Mutating a nanobody against a DUF86 domain-containing protein

The target is a DUF86 domain-containing protein from Synechococcales.

Target sequence: MQRNSSAYLNDILEAASAIQDATAGIDESTYSATRLIRSSVEREFIIIGEALKVIAQRDPQLFAAIPEGRQIIDFRNLLAHEYLKVSDRVVLGAIQTDLPVLVQLATS

Starting nanobody, numbered sequentially along the chain: QVQLQESGGGLVQAGGSLRLSCAVSGITSRISLRYWYRQAPGKQRELVAIIMYTGPTAYADSAKGRFTISRDNTKNTVYLQMDNLKPEDTAVYYCNAEIDDVNYWGQGTQVTVSS

Co-folded model of the target and the binder:
């Protein structure tokens, strides 16, 4: 039985909120030094990207209404490559730029 | 039909530089991700670098600090600037474009670094 789009939007909101909570008030040097925060943030971005991919496939009209949706899916794809290191500055930039947009969409 | 063409390979002495290019034709939509891979003789193909449409990048440890991926979205072209080349960088270099979760491959360009 397939989950509906609002269930995937809830997954996105929960993951985005977890990232914002985990990174509230920390700077790049603290983020880079704290392996558990980095790993958790990257994992939560992957969850967001997977939910967005399902929405893009199943509900293209909803996906078209998600600003930055393709960019976040691309970021998830970039993070999923085990043998590459994504710079911490890039991850923090995505947190600061892309997540507020998703949280706003998921609460409306 | 989507086609990718690498260029810019060749023979270079250790410590030298090369700039690879990969142009995409046969597409009118945005290309999400662009990749560079390489395959040395007798080895598995390995991912070297990724770049997103909007600019963010990731690199393999072997390339970090020496290689720079960039893209020109108006030309549908991705570049790999390779500096301080070493003999172990000798490989066929392939570009890849990801469009709607489908990966398209180029034919490859040979890079040979002599000591």

All structures and binding changes described here are computed predictions, not measurements.

1. Problem: The starting nanobody is the first reference. Its M52 in CDR2 lies against target Q71, D74, F75 and L78, while D101 in CDR3 grazes target K53 and N77. Do M52N and D101W undermine what the reference does well? Solution: Yes, predicted binding is far weaker, and no reliable binding pose emerges. Asparagine probably covers the nonpolar target F75 and L78 poorly, although the bulky tryptophan may share the blame.

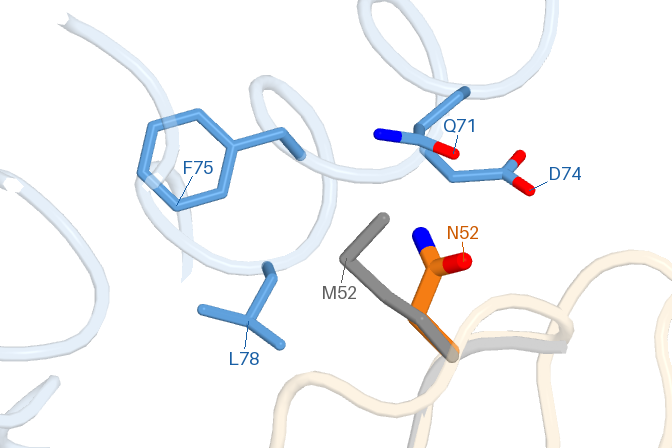
M52N overlaid on the reference pose, with the old side chain gray, the new one orange, and target Q71, D74, F75 and L78 blue. The close-ups each come from a single predicted structure, whose polar contacts are dashed; the description keeps to bonds found in a majority of the models.

2. Problem: Binder R30 in CDR1 forms a salt bridge with target D74. In CDR2, I50 meets target L78, H81 and L84, and T57 brushes target L78. Is binding stronger or weaker with R30Y, I50L and T57H? Solution: Weaker, by prediction, with an uncertain pose. Tyrosine cannot keep the salt bridge, which is one possible cause among the three mutations.

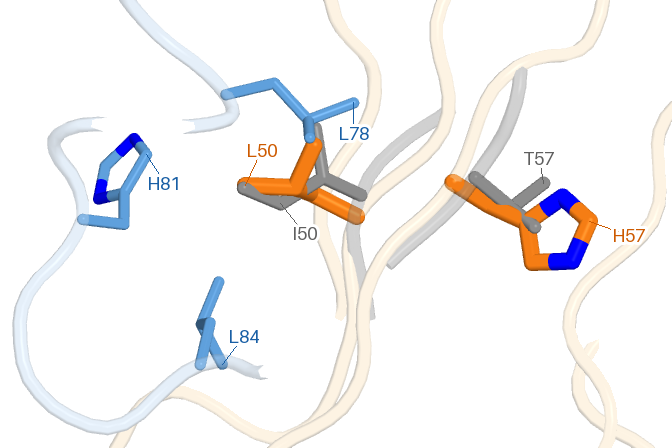
I50L and T57H beside target L78, H81 and L84.

3. Problem: Binder P56 in CDR2 rests on target V90, while I50 and, faintly, T57 touch target L78. Do I50P, P56L and T57E improve complementarity? Solution: No, modelled binding worsens greatly, and the nanobody cannot be placed with confidence. Proline at 50 may distort the strand as well as remove a hydrophobic contact.

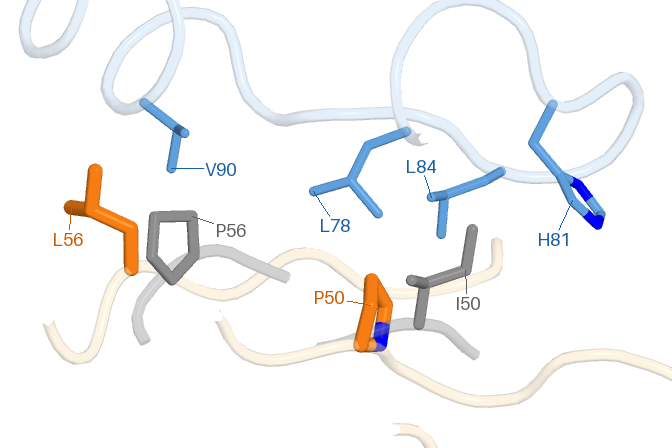
I50P and P56L with target L78, H81, L84 and V90.

4. Problem: Binder S32 in CDR1 only skims target R70 and D74, as T57 does target L78. Rate S32G with T57I as a modification. Solution: Beneficial, most likely: predicted binding improves, and this variant becomes the reference. The G32 backbone hydrogen-bonds to target D74, and I57 lightly touches target K85, V86 and S87. Binder I31 now meets target R70, L33 reaches target L78, and Y35 hydrogen-bonds to target H81, though M52 loses target Q71 and E98 its bond to target N77. Flexible glycine may let CDR1 settle closer, but neither mutation is tested alone.

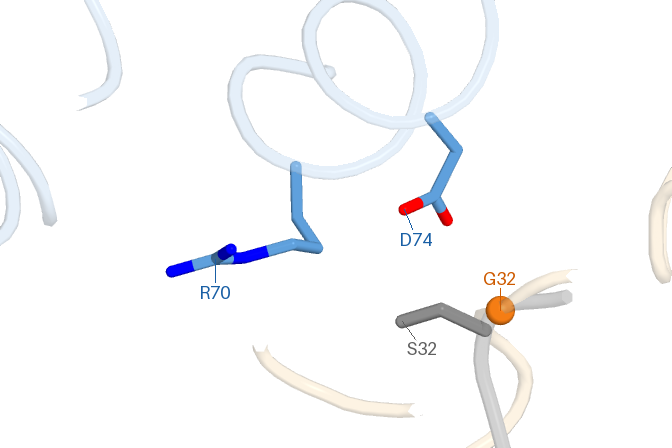
S32G next to target R70 and D74.

5. Problem: Binder T28 in CDR1 has no lasting target contact, and Y59 in CDR2 shares a backbone-to-backbone hydrogen bond with target K85. Do T28S and Y59E undermine the reference? Solution: Yes, predicted binding falls. S28 remains out of contact and E59 keeps the bond, but binder L33 loses target L78. The contacts at the mutated positions do not explain the decline.

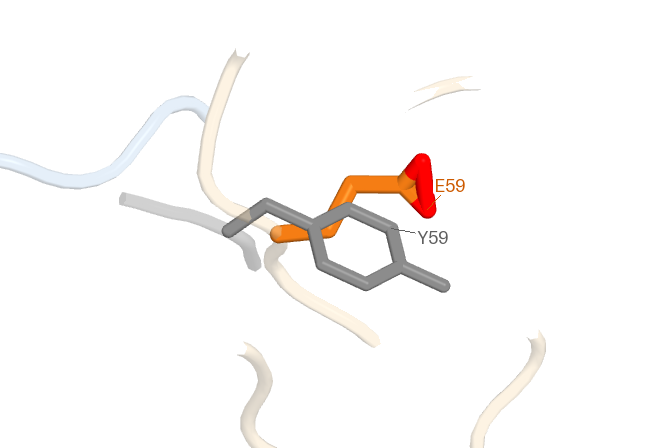
Y59E, with no target residue close enough to draw.

6. Problem: Binder I50 sits against target L78, H81 and L84, T54 in CDR2 meets target Q71, and Y59 bonds to target K85. Pick the word for binding with I50T, T54N and Y59E: stronger or weaker? Solution: Much weaker, as modelled. T50 retains only target L78, and N54 and E59 make just glancing contacts. Binder G32 and Y35 lose their hydrogen bonds, R30 replaces I31 against target R70, and M52 regains target Q71. The smaller, polar threonine plausibly leaves the hydrophobic patch underfilled.

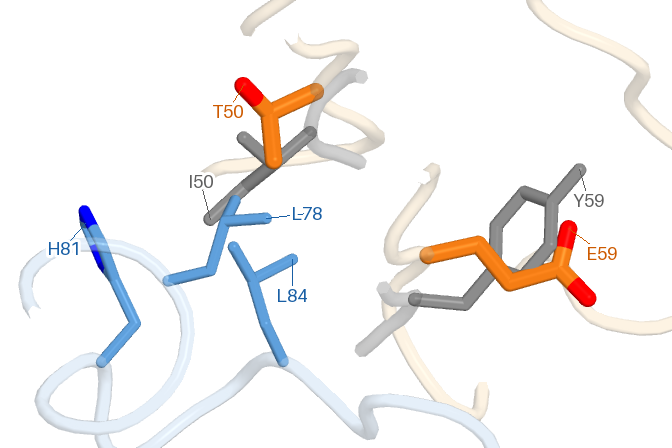
I50T and Y59E, shown with target L78, H81 and L84.

7. Problem: Binder R34 in CDR1 makes no persistent target contact, P56 rests on target V90, and Y59 bonds to target K85. Do R34M, P56I and Y59E improve complementarity? Solution: Yes, predicted binding improves, and all three pass into the new reference. M34 stays out of contact, I56 meets target V90, and E59 keeps the backbone bond. Binder E98 regains its bond to target N77, although D101 nears the like-charged target D74, I31 leaves target R70, and G32 loses its hydrogen bond. Isoleucine may suit the nonpolar surface around target V90. Y59E also appears in two weaker variants, so its own value is unclear.

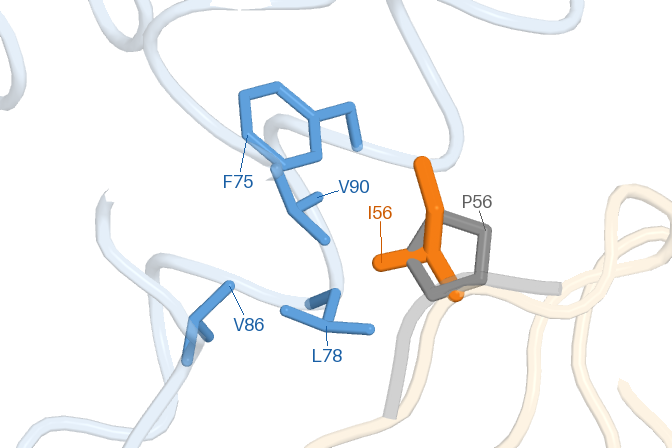
P56I among target F75, L78, V86 and V90.

8. Problem: Binder L33 in CDR1 lies against target D74 and L78, I57 grazes target L78, K85 and V86, and D100 in CDR3 forms a salt bridge with target R70. Rate the combination of L33N, I57D and D100E. Solution: Very harmful to predicted binding, with no dependable pose. D100E preserves the charge, so exchanging two hydrophobic side chains for polar ones seems the likelier cause.

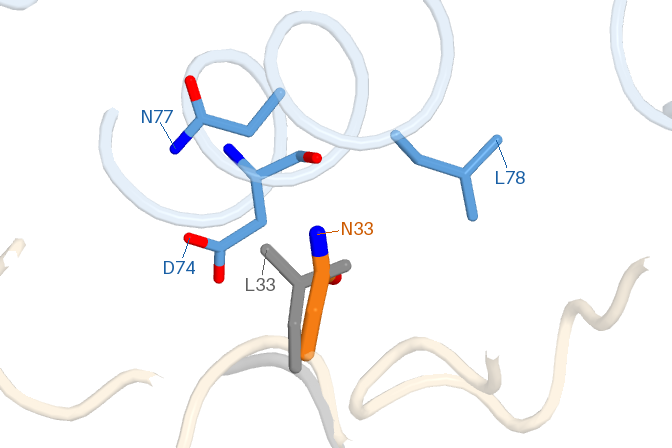
L33N overlaid on the reference pose, near target D74, N77 and L78.

9. Problem: In the binder's CDR1, L33 contacts target D74 and L78, and Y35 leans on target H81. Do L33F and Y35H undermine the reference? Solution: Yes, computed binding drops sharply, and the pose is unresolved. A rigid phenylalanine ring may crowd the space that leucine fills, while the shorter histidine may fall short of target H81.

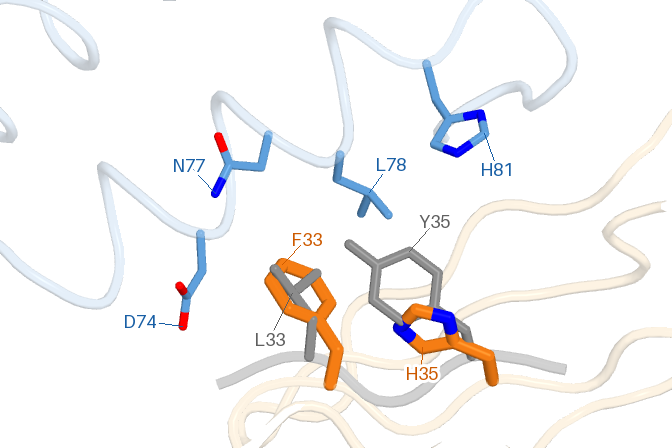
L33F and Y35H with target D74, N77, L78 and H81.

10. Problem: Binder T54 touches target Q71, I56 meets target V90, and E59 bonds to target K85. Is binding stronger or weaker with T54S and the reversions I56P and E59Y? Solution: Weaker, in the prediction. P56 still meets target V90, but S54 hardly reaches target Q71, Y59 lacks the backbone bond, and A58 loses target L78. Binder R30 gains a salt bridge with target D74, and L33 a contact with target N77. Looser CDR2 contacts appear to outweigh these gains.

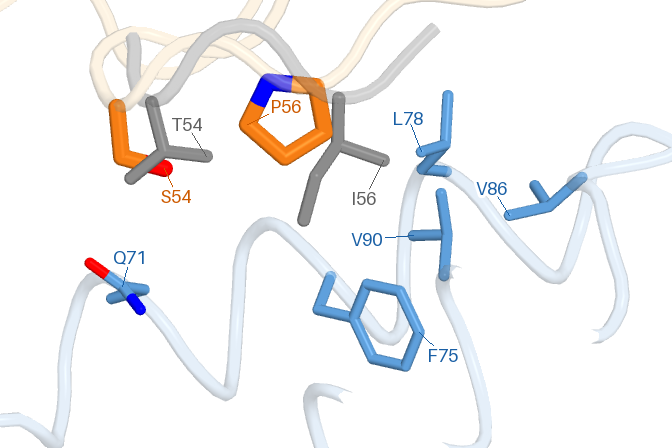
I56P and T54S with target Q71, F75, L78, V86 and V90.

11. Problem: Binder L33 touches target D74 and L78, and I50 touches target L78, H81 and L84. Do the isomer swaps L33I and I50L improve complementarity? Solution: No, predicted binding worsens. L50 keeps the same partners, while I33 trades target L78 for N77. Size and hydrophobicity hardly change, so side-chain branching probably matters at one or both positions.

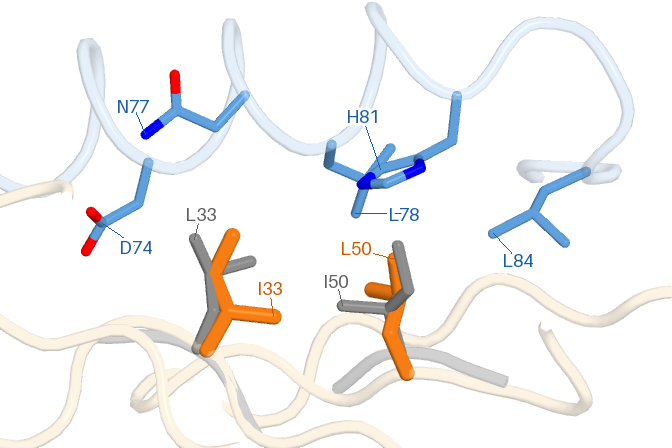
I50L and L33I beside target D74, N77, L78, H81 and L84.

12. Problem: Binder L33 rests against target D74 and L78, and the E59 backbone pairs with that of target K85. Rate L33F with E59L. Solution: Strongly harmful, most likely: predicted binding is far weaker, and no clear pose forms. Both variants containing L33F fare badly, which suggests that the ring fits poorly, though neither isolates it.

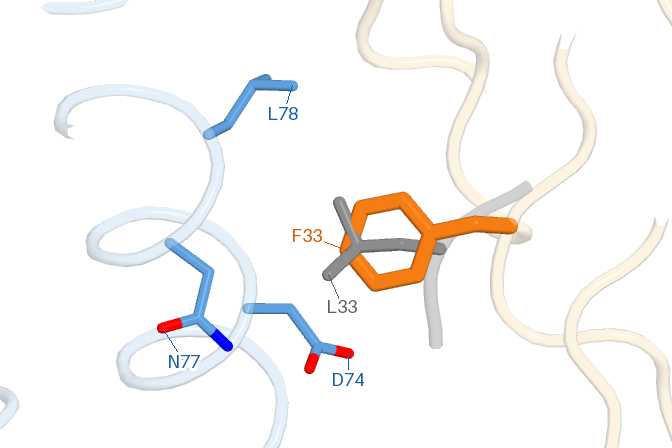
L33F near target D74, N77 and L78.

13. Problem: Binder L33 contacts target D74 and L78, and I56 contacts target V90. Binder D101, though close to the acidic target D74, makes a salt bridge with target R70 and a hydrogen bond to target N77. Do L33M, I56V and D101Q undermine the reference? Solution: Yes, modelled binding declines. M33 keeps both partners and V56 touches target F75 and V90, but Q101 merely brushes target R70. Binder D100 loses its salt bridge, E98 its hydrogen bond, and Y35 its hold on target H81. Like charges also approach, binder K64 near target K85 and binder E98 near target D74. Disruption of the CDR3 polar network is a plausible cause.

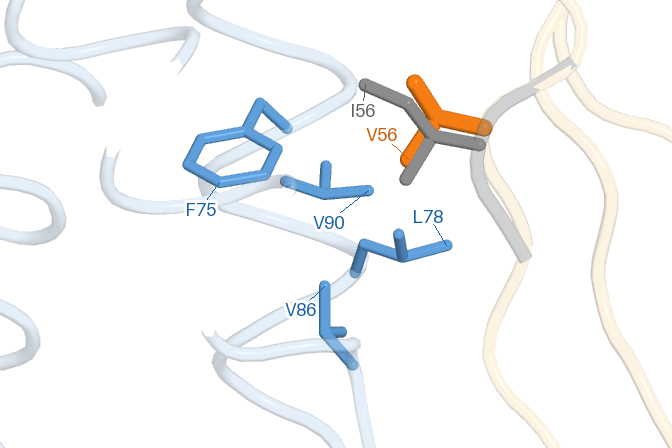
I56V among target F75, L78, V86 and V90.

14. Problem: Binder Y35 leans on target H81, and I57 skims target L78, K85 and V86. Pick the word for binding with Y35F and I57F: stronger or weaker? Solution: Far weaker, by prediction. F57 keeps the same faint contacts, but F35 scarcely meets target H81. Binder L33 loses target L78, D100 loses its bridge to target R70, and E98 gives up its bond to target N77 while nearing target D74. The tyrosine hydroxyl may help seat the nanobody, although the larger F57 could also shift it.

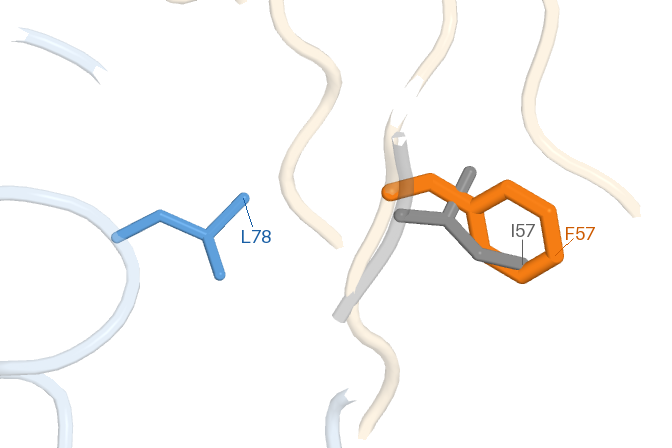
I57F beside target L78.

15. Problem: Binder Y35 meets target H81, I56 meets target V90, and D101 bonds with target R70 and N77. Do Y35W, I56L and D101Y improve complementarity? Solution: No, computed binding is much worse, with no trustworthy pose. Tyrosine at 101 removes a negative charge facing target R70, and tryptophan may be too large at 35; either could contribute.

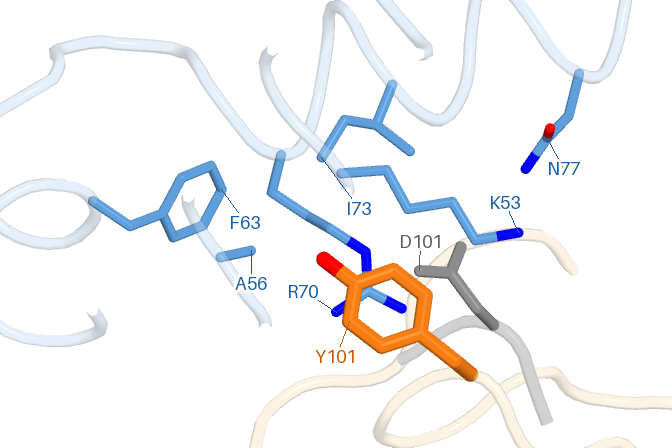
D101Y with target K53, A56, F63, R70, I73 and N77.

16. Problem: Binder A58 in CDR2 tucks against target L78 and L84, while D101 engages target R70 and N77. Rate A58W with D101Y. Solution: Severely harmful to expected binding, and the nanobody's placement is uncertain. Tryptophan probably cannot fit where alanine's methyl group sits, and the acid at 101 is again missing.

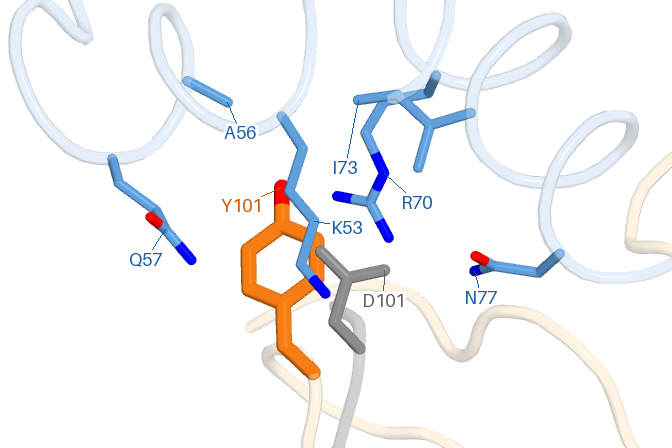
D101Y with target K53, A56, Q57, R70, I73 and N77.

17. Problem: Binder G32 lightly touches target D74, and Y35 rests on target H81. Do G32E and Y35F undermine the reference? Solution: Yes, predicted binding falls steeply, leaving no convincing pose. Glutamate may be repelled by target D74 or restrict the loop, and the loss of the hydroxyl at 35 is again a suspect.

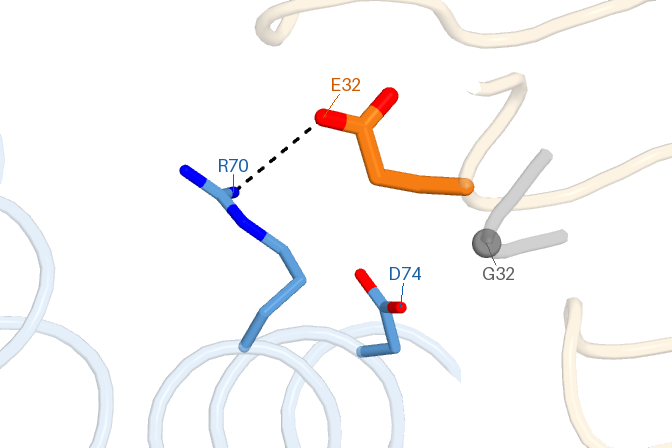
G32E next to target R70 and D74.

18. Problem: Binder Y35 and I50 both contact target H81, and I50 also covers target L78 and L84. Is binding stronger or weaker with Y35L and I50W? Solution: Much weaker, as computed, with the pose left undetermined. Tryptophan likely overfills the space at 50, while leucine offers neither ring nor hydroxyl at 35.

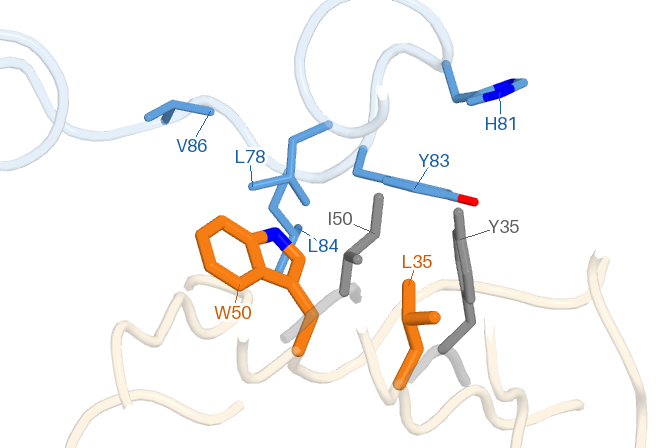
I50W and Y35L with target L78, H81, Y83, L84 and V86.

19. Problem: Binder L33 and I50 both press against target L78, which I57 only grazes. Do L33Q, I50M and I57T improve complementarity? Solution: No, predicted binding worsens greatly, and no reliable complex emerges. Two more polar side chains and a flexible methionine probably make a poorer hydrophobic surface around target L78.

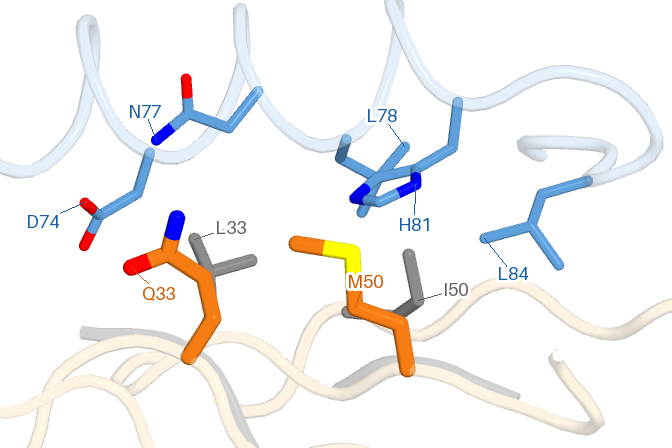
I50M and L33Q beside target D74, N77, L78, H81 and L84.

The best design overall is variant 7, which carries S32G, R34M, P56I, T57I and Y59E. Its predicted binding is far better than that of the starting nanobody, and its interface is modelled with moderate confidence.

Final sequence: QVQLQESGGGLVQAGGSLRLSCAVSGITSRIGLMYWYRQAPGKQRELVAIIMYTGIIAEADSAKGRFTISRDNTKNTVYLQMDNLKPEDTAVYYCNAEIDDVNYWGQGTQVTVSS

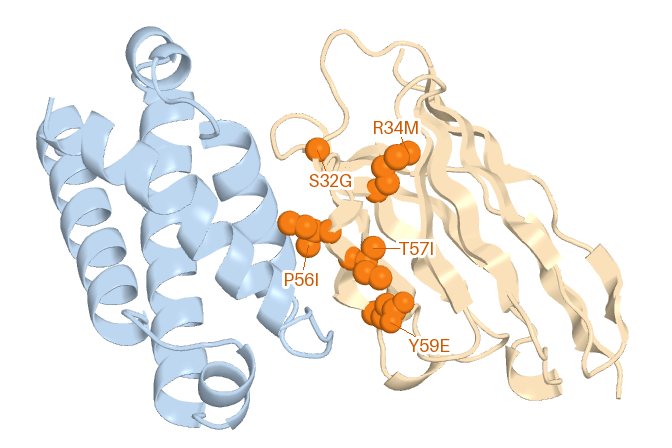
The final complex, with the target pale blue, the binder pale orange, and side chains that differ from the start as orange spheres.

The predictions favor a binder that covers target L78 and its neighbors F75, H81 and L84 with closely fitting nonpolar side chains. On the binder, that means leucine at 33 and framework position 47, isoleucine at 50, methionine at 52 and a small alanine at 58. Binder Y35 is preferred against target H81, T54 against target Q71, and I56 against target V90. Binder G32, M34 and I57 make little or no contact and enter only in combinations, so their separate contributions are unknown.

Around this patch, the predictions favor acidic binder residues with specific partners. D100 and D101 pair with target R70, E98 and D101 hydrogen-bond to target N77, and framework D61 pairs with target K85, whose backbone bonds to that of binder E59.

The predictions disfavor polar or aromatic replacements at binder 33 and 50, bulk at 58, an acid at 32, and the loss of M52, Y35 or the charge at 101. Even exchanging leucine and isoleucine at 33 and 50 lowers predicted binding. Because every variant combines mutations, these preferences are inferences, best supported at 33, 35 and 50, where several different replacements point the same way.